# Mutating a nanobody against L-rhamnose mutarotase

The target is L-rhamnose mutarotase from an Acidimicrobiaceae bacterium.

Target sequence: MDYGCLTFRLRAGREEEYKRRHTEVWAELEEALRNEGFKKDAVFIAGRQVVVYLEHPDDVRRGLERIAEMDVSKRWSEYFSDLMLEEPVEAELVWRLT

Starting nanobody, numbered sequentially along the chain: QVQLQESGGGLVQPGGSLRLSCAASGFTVKDRRNGWFRQAPGKEREFVAASNTIYGSTNYADSVKGRFTISTDNAKNTVYLQMNSLNSGDTAVYYCAAGSYLLFGSTAPEDFKYWGQGTQVTVSS

Folding the sequences together gives this model.
Amino acid sequence: MDYGCLTFRLRAGREEEYKRRHTEVWAELEEALRNEGFKKDAVFIAGRQVVVYLEHPDDVRRGLERIAEMDVSKRWSEYFSDLMLEEPVEAELVWRLT
Amino acid sequence: QVQLQESGGGLVQPGGSLRLSCAASGFTVKDRRNGWFRQAPGKEREFVAASNTIYGSTNYADSVKGRFTISTDNAKNTVYLQMNSLNSGDTAVYYCAAGSYLLFGSTAPEDFKYWGQGTQVTVSS
């Protein structure tokens, strides 16, 4: 199992809108993530900080690269870009309990 | 099918300016993370700048910050690098590159999938 973590900050005052938009994640995007083999895709928010946690049985980066070529992924990313203060960055895995 | 073509390199005096262009075909620059890298003789290819139009962000290497500006012209499907206040340390082959917009923050050449042929920039001593 490979692990991934992305993090970024929201623009001030956009926290509730961010959560509201996630109440209806597009079915086409969910299907794309499942078809690529992602086992987990969980979005956390703490104040203005967002953390996206990912699990893929093989390679999270390769899975994200394949997703990125899909139109639905680009549309989803554009849909949220107005709420984001900064582009996401990858967090480094430093420890895990096995 | 994807092609990146750099132009605008050449010989320039210290303190001078130069504008590099990168014409793209086979993809739309606004859908990618577009970057510039450079390689001086005997050195590894190093990150210079990147632009991510999906997220409206730019990144610069510390050595060029404040002197270089990356930009895009979506109508011409072209990426630019405006280089000001050039010095001898900027002498290198400059490469245009493109990668996934989802691998943001990365400055690693291996994360950029598509590359141009390079254009020489020489700052005279």

All structures and binding effects here are computed rather than measured, so they may be mistaken.

## Step 1: S100G

The nanobody's Ser100, in CDR3, only grazes the target's Ala68. What happens when it becomes glycine?

Result: Computed binding goes down, and the variant has no reliable pose. So faint a contact hardly explains this, though glycine may make the loop too flexible. The starting sequence remains the working design.

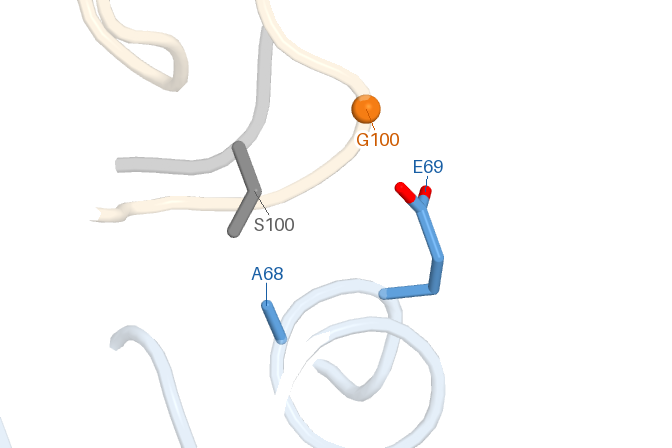
S100G near target Ala68 and Glu69, laid onto the earlier pose, with the old side chain in gray, the new in orange and target residues in blue. Dashes in these pictures mark polar contacts in a single prediction; a bond that most other predictions lack is treated as absent in the text.

## Step 2: R32K

Arg32 in CDR1 forms a salt bridge with the target's Glu69. How does lysine compare?

Result: Predicted affinity is essentially unchanged. Lys32 makes the same bridge, suggesting that either positive side chain can serve, although the nanobody's Ser57 stops packing against target Glu87. The working design keeps arginine.

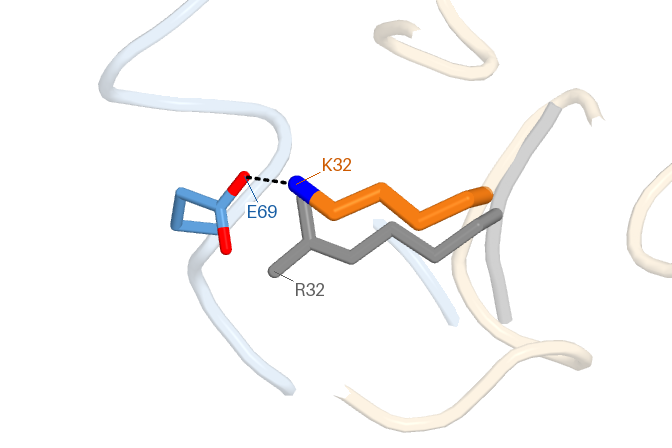
R32K beside target Glu69.

## Step 3: D31S, Y101D and L103V

In CDR1, Asp31 rests against target Lys74, close to the like-charged Glu78. In CDR3, Tyr101 packs against target Ala68, Lys74 and Ser77 and hydrogen-bonds to Ser73 and the backbone of Ser73 and Lys74, while Leu103 lies against target Arg61 and Glu65. What does shrinking all three do?

Result: The modelled interface deteriorates sharply, leaving no dependable pose. Lost packing is a plausible cause, but the effect cannot be assigned to one mutation. None is kept.

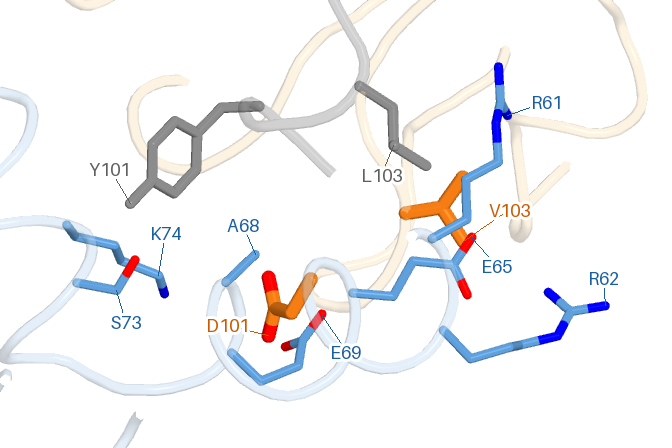
Y101D and L103V, laid onto the earlier pose, with target Arg61, Glu65, Ala68, Ser73 and Lys74.

## Step 4: N52Y

Asn52 in CDR2 hydrogen-bonds to the target's Glu87. How does a tyrosine fare here?

Result: The mutation is predicted to impair binding and is dropped. Tyr52 packs against Glu87 without the hydrogen bond, and the pose shifts. New contacts form elsewhere, but the nanobody loses its Arg32 bridge to target Glu69 and its Tyr55 hydrogen bond to target Ser77. The ring may be too bulky for the original arrangement.

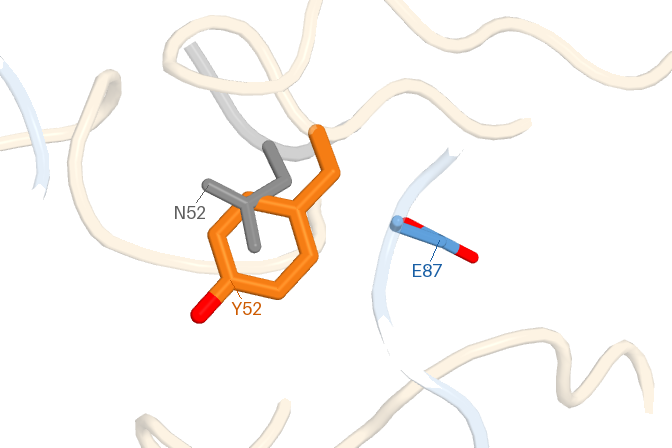
N52Y beside target Glu87.

## Step 5: Y55N

Tyr55 in CDR2 hydrogen-bonds to target Ser77 and lies against Met84, Glu87 and Pro88. What follows from swapping it for asparagine?

Result: Predicted affinity falls steeply, and no trustworthy pose emerges. Asparagine can form hydrogen bonds, but it probably lacks the reach and broad face that let tyrosine span this patch. Tyr55 stays.

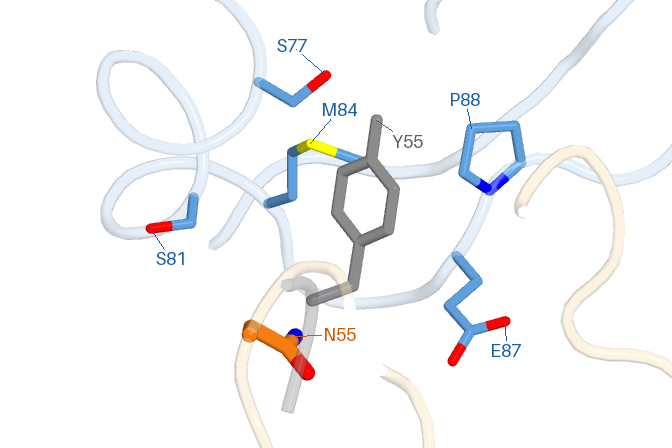
Y55N with target Ser77, Ser81, Met84, Glu87 and Pro88.

## Step 6: L103K

The nanobody's Leu103 packs against the target's Arg61 and Glu65. How does lysine sit between these opposite charges?

Result: Computed binding goes down, and the placement of the nanobody becomes uncertain. Lysine could in principle pair with Glu65, but it would also bring positive charge near Arg61. Leucine, which is retained, may fit better against the nonpolar stems of both side chains.

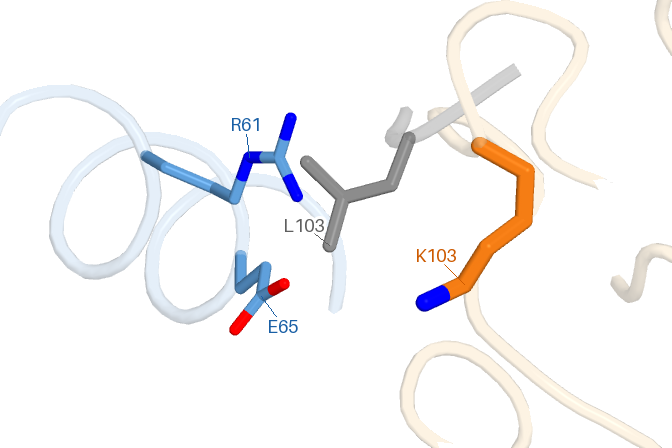
L103K with target Arg61 and Glu65.

## Step 7: D31Q, R33K and Y55K

The nanobody's Asp31 sits by target Lys74 and Glu78, and its Arg33, also in CDR1, just brushes target Glu87. Its Tyr55 spans target Ser77, Met84, Glu87 and Pro88. What do a glutamine and two lysines make of these sites?

Result: This combination is predicted to impair binding severely, and it yields no convincing pose. Losing the Tyr55 ring would fit step 5, but the other mutations may contribute too. All three are discarded.

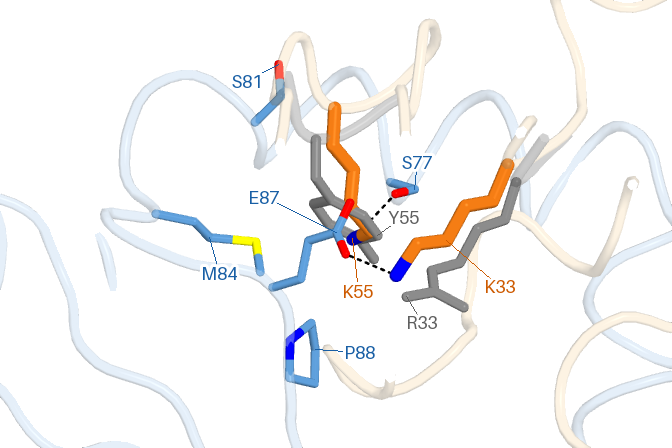
Y55K and R33K with target Ser77, Ser81, Met84, Glu87 and Pro88.

## Step 8: R33Y

The nanobody's Arg33 makes only marginal contact with the target's Glu87. What if it alone changes, to tyrosine?

Result: Predicted affinity falls, with no well-defined pose, so arginine stays. The slight original contact offers little explanation. Arginine may support the neighbouring loops or offer a loose attraction to the acidic Glu87.

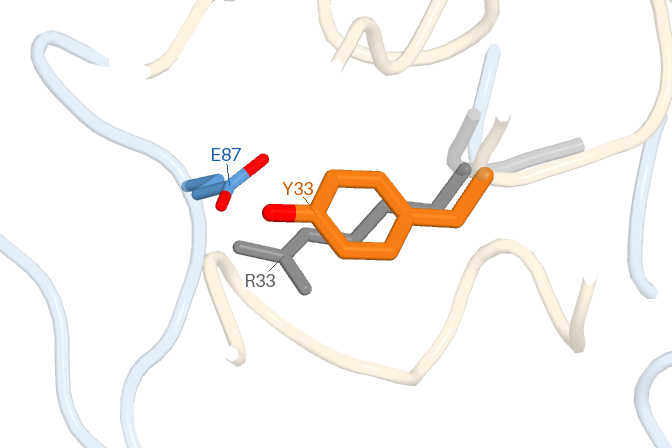
R33Y near target Glu87.

## Step 9: Y101G

The nanobody's Tyr101 lies against target Ala68, Lys74 and Ser77, with hydrogen bonds to Ser73 and the nearby backbone. What is the effect of removing its side chain?

Result: Computed binding goes down dramatically, and the nanobody has no settled position. Glycine probably leaves a gap against the target's helices and loosens CDR3 as well. The working design is unchanged.

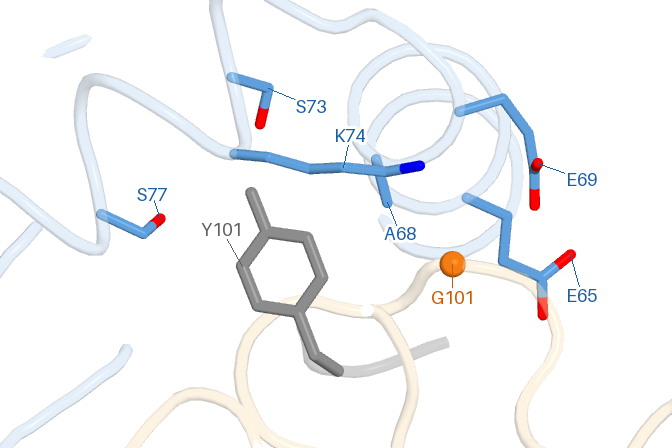
Y101G, laid onto the earlier pose, with target Glu65, Ala68, Glu69, Ser73, Lys74 and Ser77.

## Step 10: F104Q

Phe104 in CDR3 packs against Leu6, on a target strand, and Glu87 and Pro88, in a target loop. How does glutamine behave there?

Result: The modelled interface deteriorates badly, and no credible pose is found. Leucine and proline offer a greasy surface that a polar amide is probably ill suited to cover. Phe104 is retained.

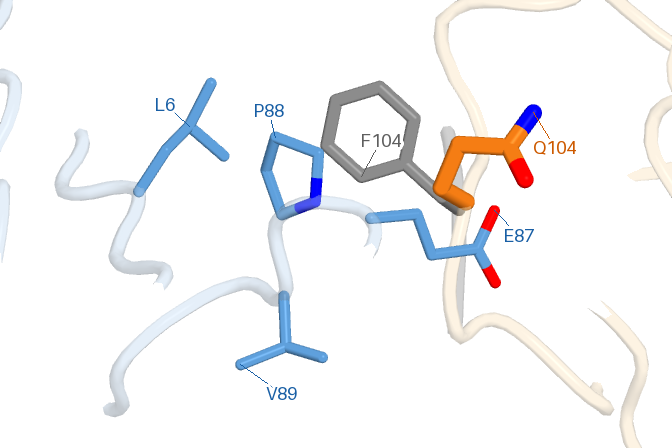
F104Q, laid onto the earlier pose, with target Leu6, Glu87, Pro88 and Val89.

## Step 11: Y101H

The nanobody's Tyr101 packs on target Ala68, Lys74 and Ser77 and hydrogen-bonds around Ser73. What changes with histidine?

Result: Predicted affinity rises, and Y101H enters the working design. His101 still packs against Ala68 and Lys74, but trades the earlier hydrogen bonds for one to Ser77. A compact polar ring seems to fit well here, preserving the packing that glycine could not supply.

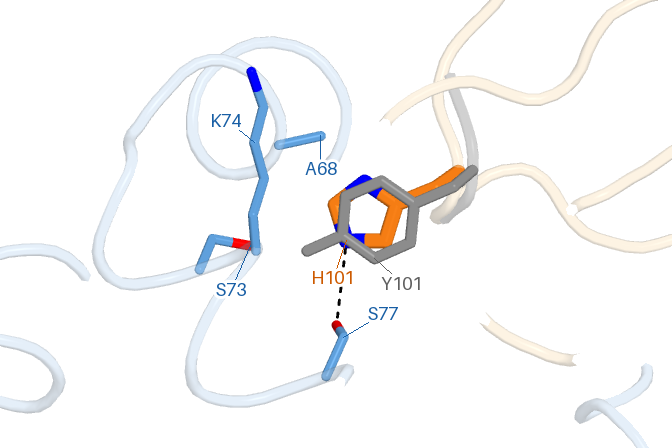
Y101H with target Ala68, Ser73, Lys74 and Ser77.

## Step 12: I54L

In the working design, Ile54 of CDR2 rests against target Ser77 and Glu78. How does its isomer leucine compare?

Result: Computed binding goes down a long way, and isoleucine stays. Leu54 keeps Glu78 and gains a backbone hydrogen bond to target Ser81, but leaves Ser77. Elsewhere, contacts form with target Glu87, while the nanobody's Leu102 loses target Leu64 and its Asp111 loses a salt bridge to target Arg62. Moving the side chain's branch may alter how the whole nanobody sits.

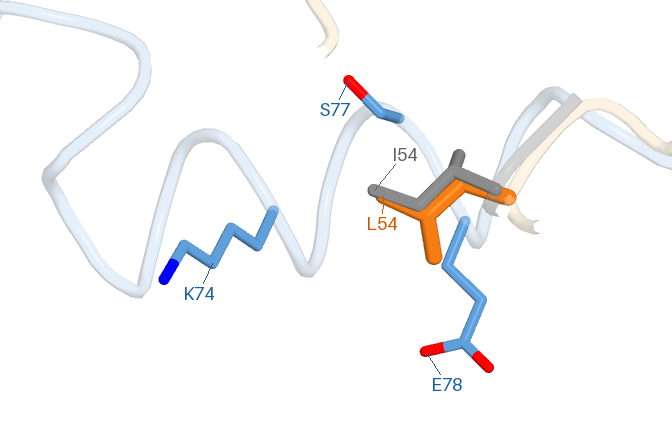
I54L with target Lys74, Ser77 and Glu78.

## Step 13: L102I

Leu102 in CDR3 packs against Leu64 and Ala68 on a target helix. What does isoleucine do in its place?

Result: The modelled interface deteriorates, so the mutation is left behind. Ile102 keeps both contacts and adds Glu65, and the nanobody's Gly105 gains a backbone hydrogen bond to target Glu87. However, its Ser100 loses target Glu65, and its Leu103 loses both Arg61 and Glu65. Branching closer to the backbone may displace these neighbours.

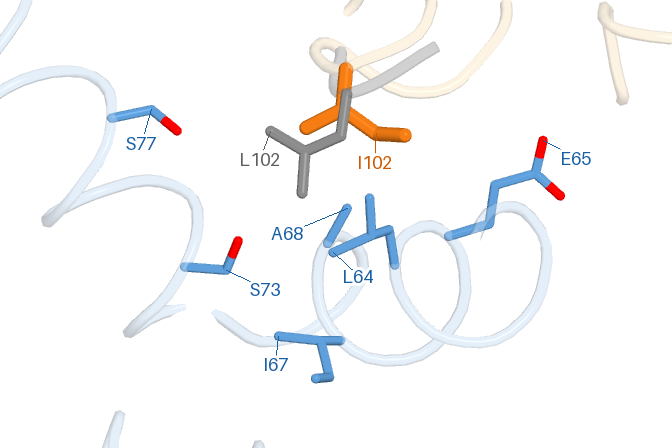
L102I with target Leu64, Glu65, Ile67, Ala68, Ser73 and Ser77.

## Step 14: F104L

The nanobody's Phe104 covers target Leu6, Glu87 and Pro88. How does a hydrophobic side chain without a ring perform?

Result: F104L is predicted to impair binding, though less than glutamine did in the earlier background, and it is not adopted. Leu104 keeps Leu6 and Pro88 but exchanges Glu87 for Val89 and Glu90. The nanobody's Arg33 gains a bridge to Glu87, while its Ser100, Leu102 and Leu103 lose contacts along the target helix. The larger ring may hold CDR3 in register.

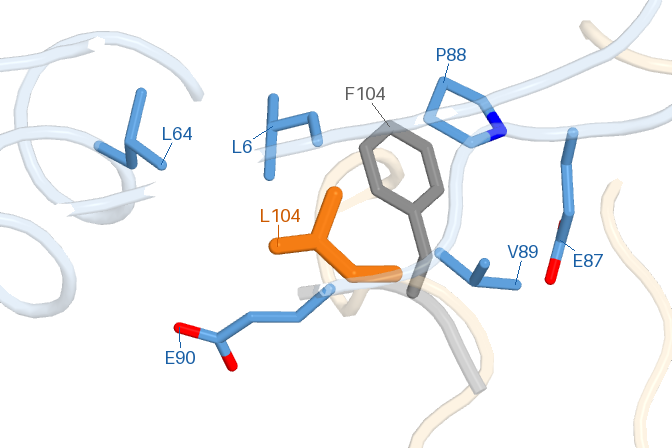
F104L with target Leu6, Leu64, Glu87, Pro88, Val89 and Glu90.

## Step 15: G105R

Gly105 in CDR3 scarcely reaches the target's Glu87. What happens when it becomes arginine?

Result: Computed binding goes up, and G105R joins Y101H in the working design. Arg105 packs against target Glu87 and Val89 and hydrogen-bonds to the backbone of Glu87 and Pro88, while its own backbone bonds to Glu87. The nanobody's Arg33 also gains a salt bridge to that glutamate, and its Asn52 packs against it. Arginine's length and hydrogen-bond donors probably let it grip a loop that glycine left largely unused.

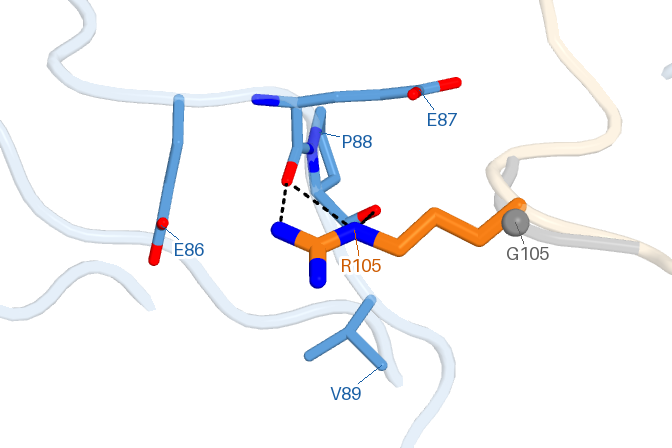
G105R with target Glu86, Glu87, Pro88 and Val89.

## Step 16: K30Y, D31Y and R32Y

In CDR1, Lys30 began with a salt bridge to target Glu78 but now hardly meets it. Asp31 lies against target Lys74 near the like-charged Glu78, and Arg32 bridges to target Glu69. What comes of replacing all three with tyrosine?

Result: The trio is predicted to improve binding and is carried forward. Tyr30 packs against Glu78 and hydrogen-bonds to it, while Tyr31 bonds to Glu78 and rests on Lys74. Tyr32 bonds to Glu69 and packs against Glu69 and Lys74. The nanobody's Arg33 bridge to Glu87 and Ile54 contact with Glu78 disappear. Added packing and relief of charge repulsion may both help, but no tyrosine can be credited individually.

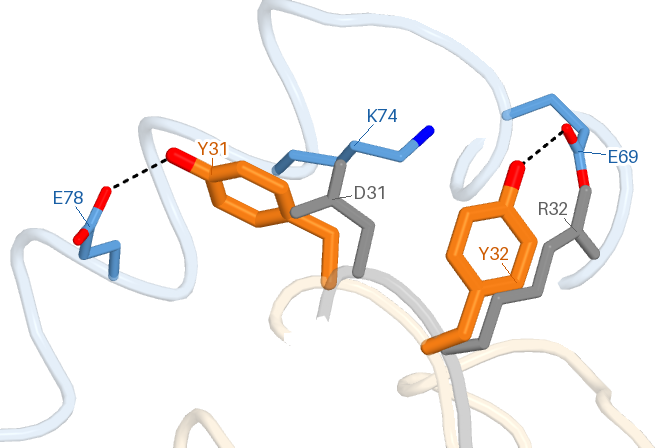
R32Y and D31Y with target Glu69, Lys74 and Glu78.

## Step 17: I54L

The nanobody's Ile54 now packs against target Ser77, and its backbone hydrogen-bonds to Ser81. How does leucine fare in this new setting?

Result: Predicted affinity falls, and Ile54 is kept. Leu54 touches Ser77 and Glu78 but lacks the Ser81 bond. The nanobody's Arg105 loses its bonds to the target backbone, and its Leu102 again parts from target Leu64. As in step 12, a small change in shape appears to spread to CDR3.

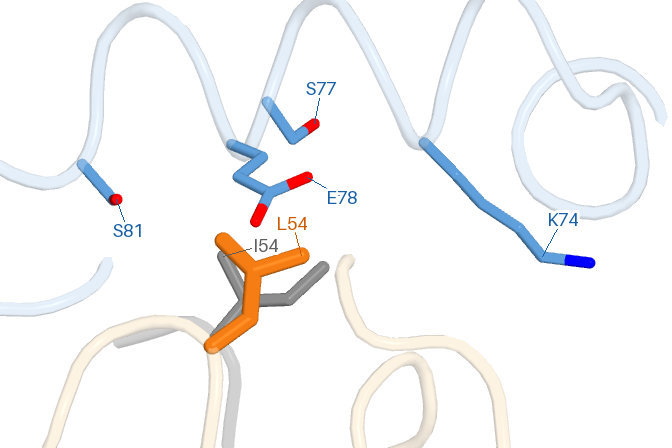
I54L with target Lys74, Ser77, Glu78 and Ser81.

## Step 18: T28D, I54L and H101R

Thr28 in CDR1 has no lasting contact with the target. The nanobody's Ile54 meets target Ser77 and Ser81, and its His101 packs against target Ala68 and Lys74 and bonds to Ser77. What do these mutations do together?

Result: The modelled interface deteriorates, and none is adopted. Asp28 makes no steady contact, and Leu54 packs against Ser77 and Glu78. Arg101 keeps histidine's contacts and adds hydrogen bonds to Ser73 and the backbone of Ala68 and Ser73. Meanwhile, the nanobody's Tyr32 loses packing on Lys74, and its Tyr55 loses its Ser77 bond and Ser81 packing. Since I54L alone lowers predicted affinity, the effects of the other two remain unclear.

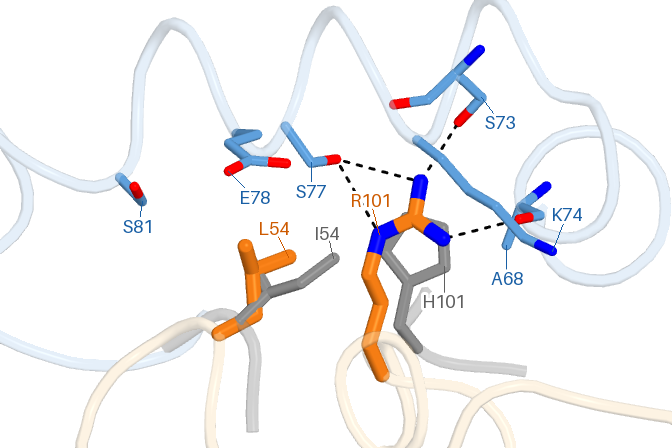
H101R and I54L with target Ala68, Ser73, Lys74, Ser77, Glu78 and Ser81.

## Step 19: I54F

The nanobody's Ile54 lies against target Ser77, with a backbone hydrogen bond to Ser81. What does an aromatic ring do here?

Result: Computed binding goes down markedly, and the working design stands. Phe54 packs against Ser77, Glu78 and Ser81, but the backbone bond is gone. The nanobody's Tyr55 loses its Ser77 bond and Ser81 packing, and its Tyr32 comes off target Lys74. Together with the leucine variants, this suggests that isoleucine's particular shape lets its neighbours settle.

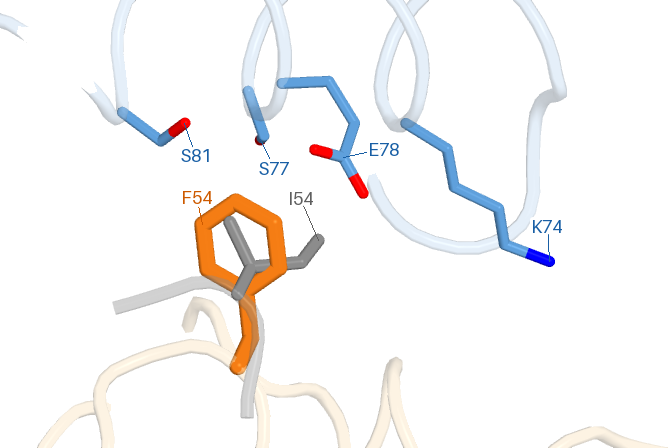
I54F with target Lys74, Ser77, Glu78 and Ser81.

## The final design

The best design overall comes from step 16 and carries K30Y, D31Y, R32Y, Y101H and G105R. Its predicted affinity is far above the start's, and its interface is modelled with confidence.

Final sequence: QVQLQESGGGLVQPGGSLRLSCAASGFTVYYYRNGWFRQAPGKEREFVAASNTIYGSTNYADSVKGRFTISTDNAKNTVYLQMNSLNSGDTAVYYCAAGSHLLFRSTAPEDFKYWGQGTQVTVSS

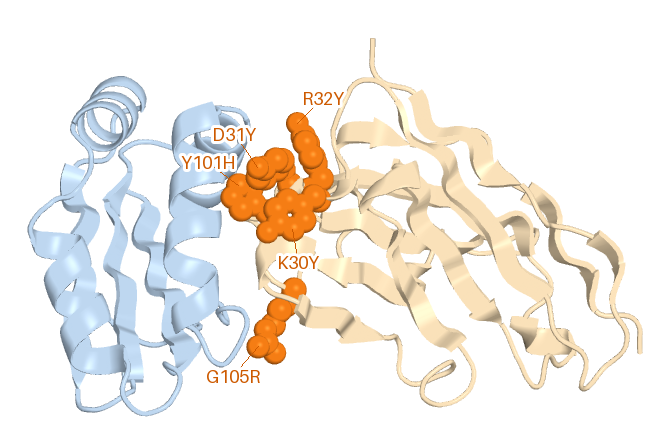
The final complex, with the target in pale blue, the nanobody in pale orange and side chains that differ from the start as orange spheres.

## What this target wants from a binder

Along the target's helices, the predictions favor rings that can both pack and hydrogen-bond. The nanobody's Tyr30, Tyr31 and Tyr32, tested as a group, cover target Glu69, Lys74 and Glu78, and its His101 fits among target Ala68, Lys74 and Ser77. Leucines at binder positions 102 and 103 cover the stretch from target Arg61 to Ala68, with Ser100 alongside and Asp111 pairing with target Arg61 and Arg62.

Around the target's Glu87 loop, the models favor an aromatic Phe104 against target Leu6 and Pro88, and a long hydrogen-bond donor, Arg105, against the loop's backbone. CDR2 contributes the small polar Asn52 and Ser57 for target Glu87, the broad Tyr55 ring across target Ser77 to Glu87, and the precisely shaped Ile54 by target Ser77 and Ser81.

The predictions argue against glycine at binder positions 100 and 101, tyrosine at 33 or 52, lysine at 103, and giving up the rings at 55 or 104. They also disfavor seemingly mild hydrophobic swaps at 54 and 102, where a new local contact can come with lost contacts elsewhere.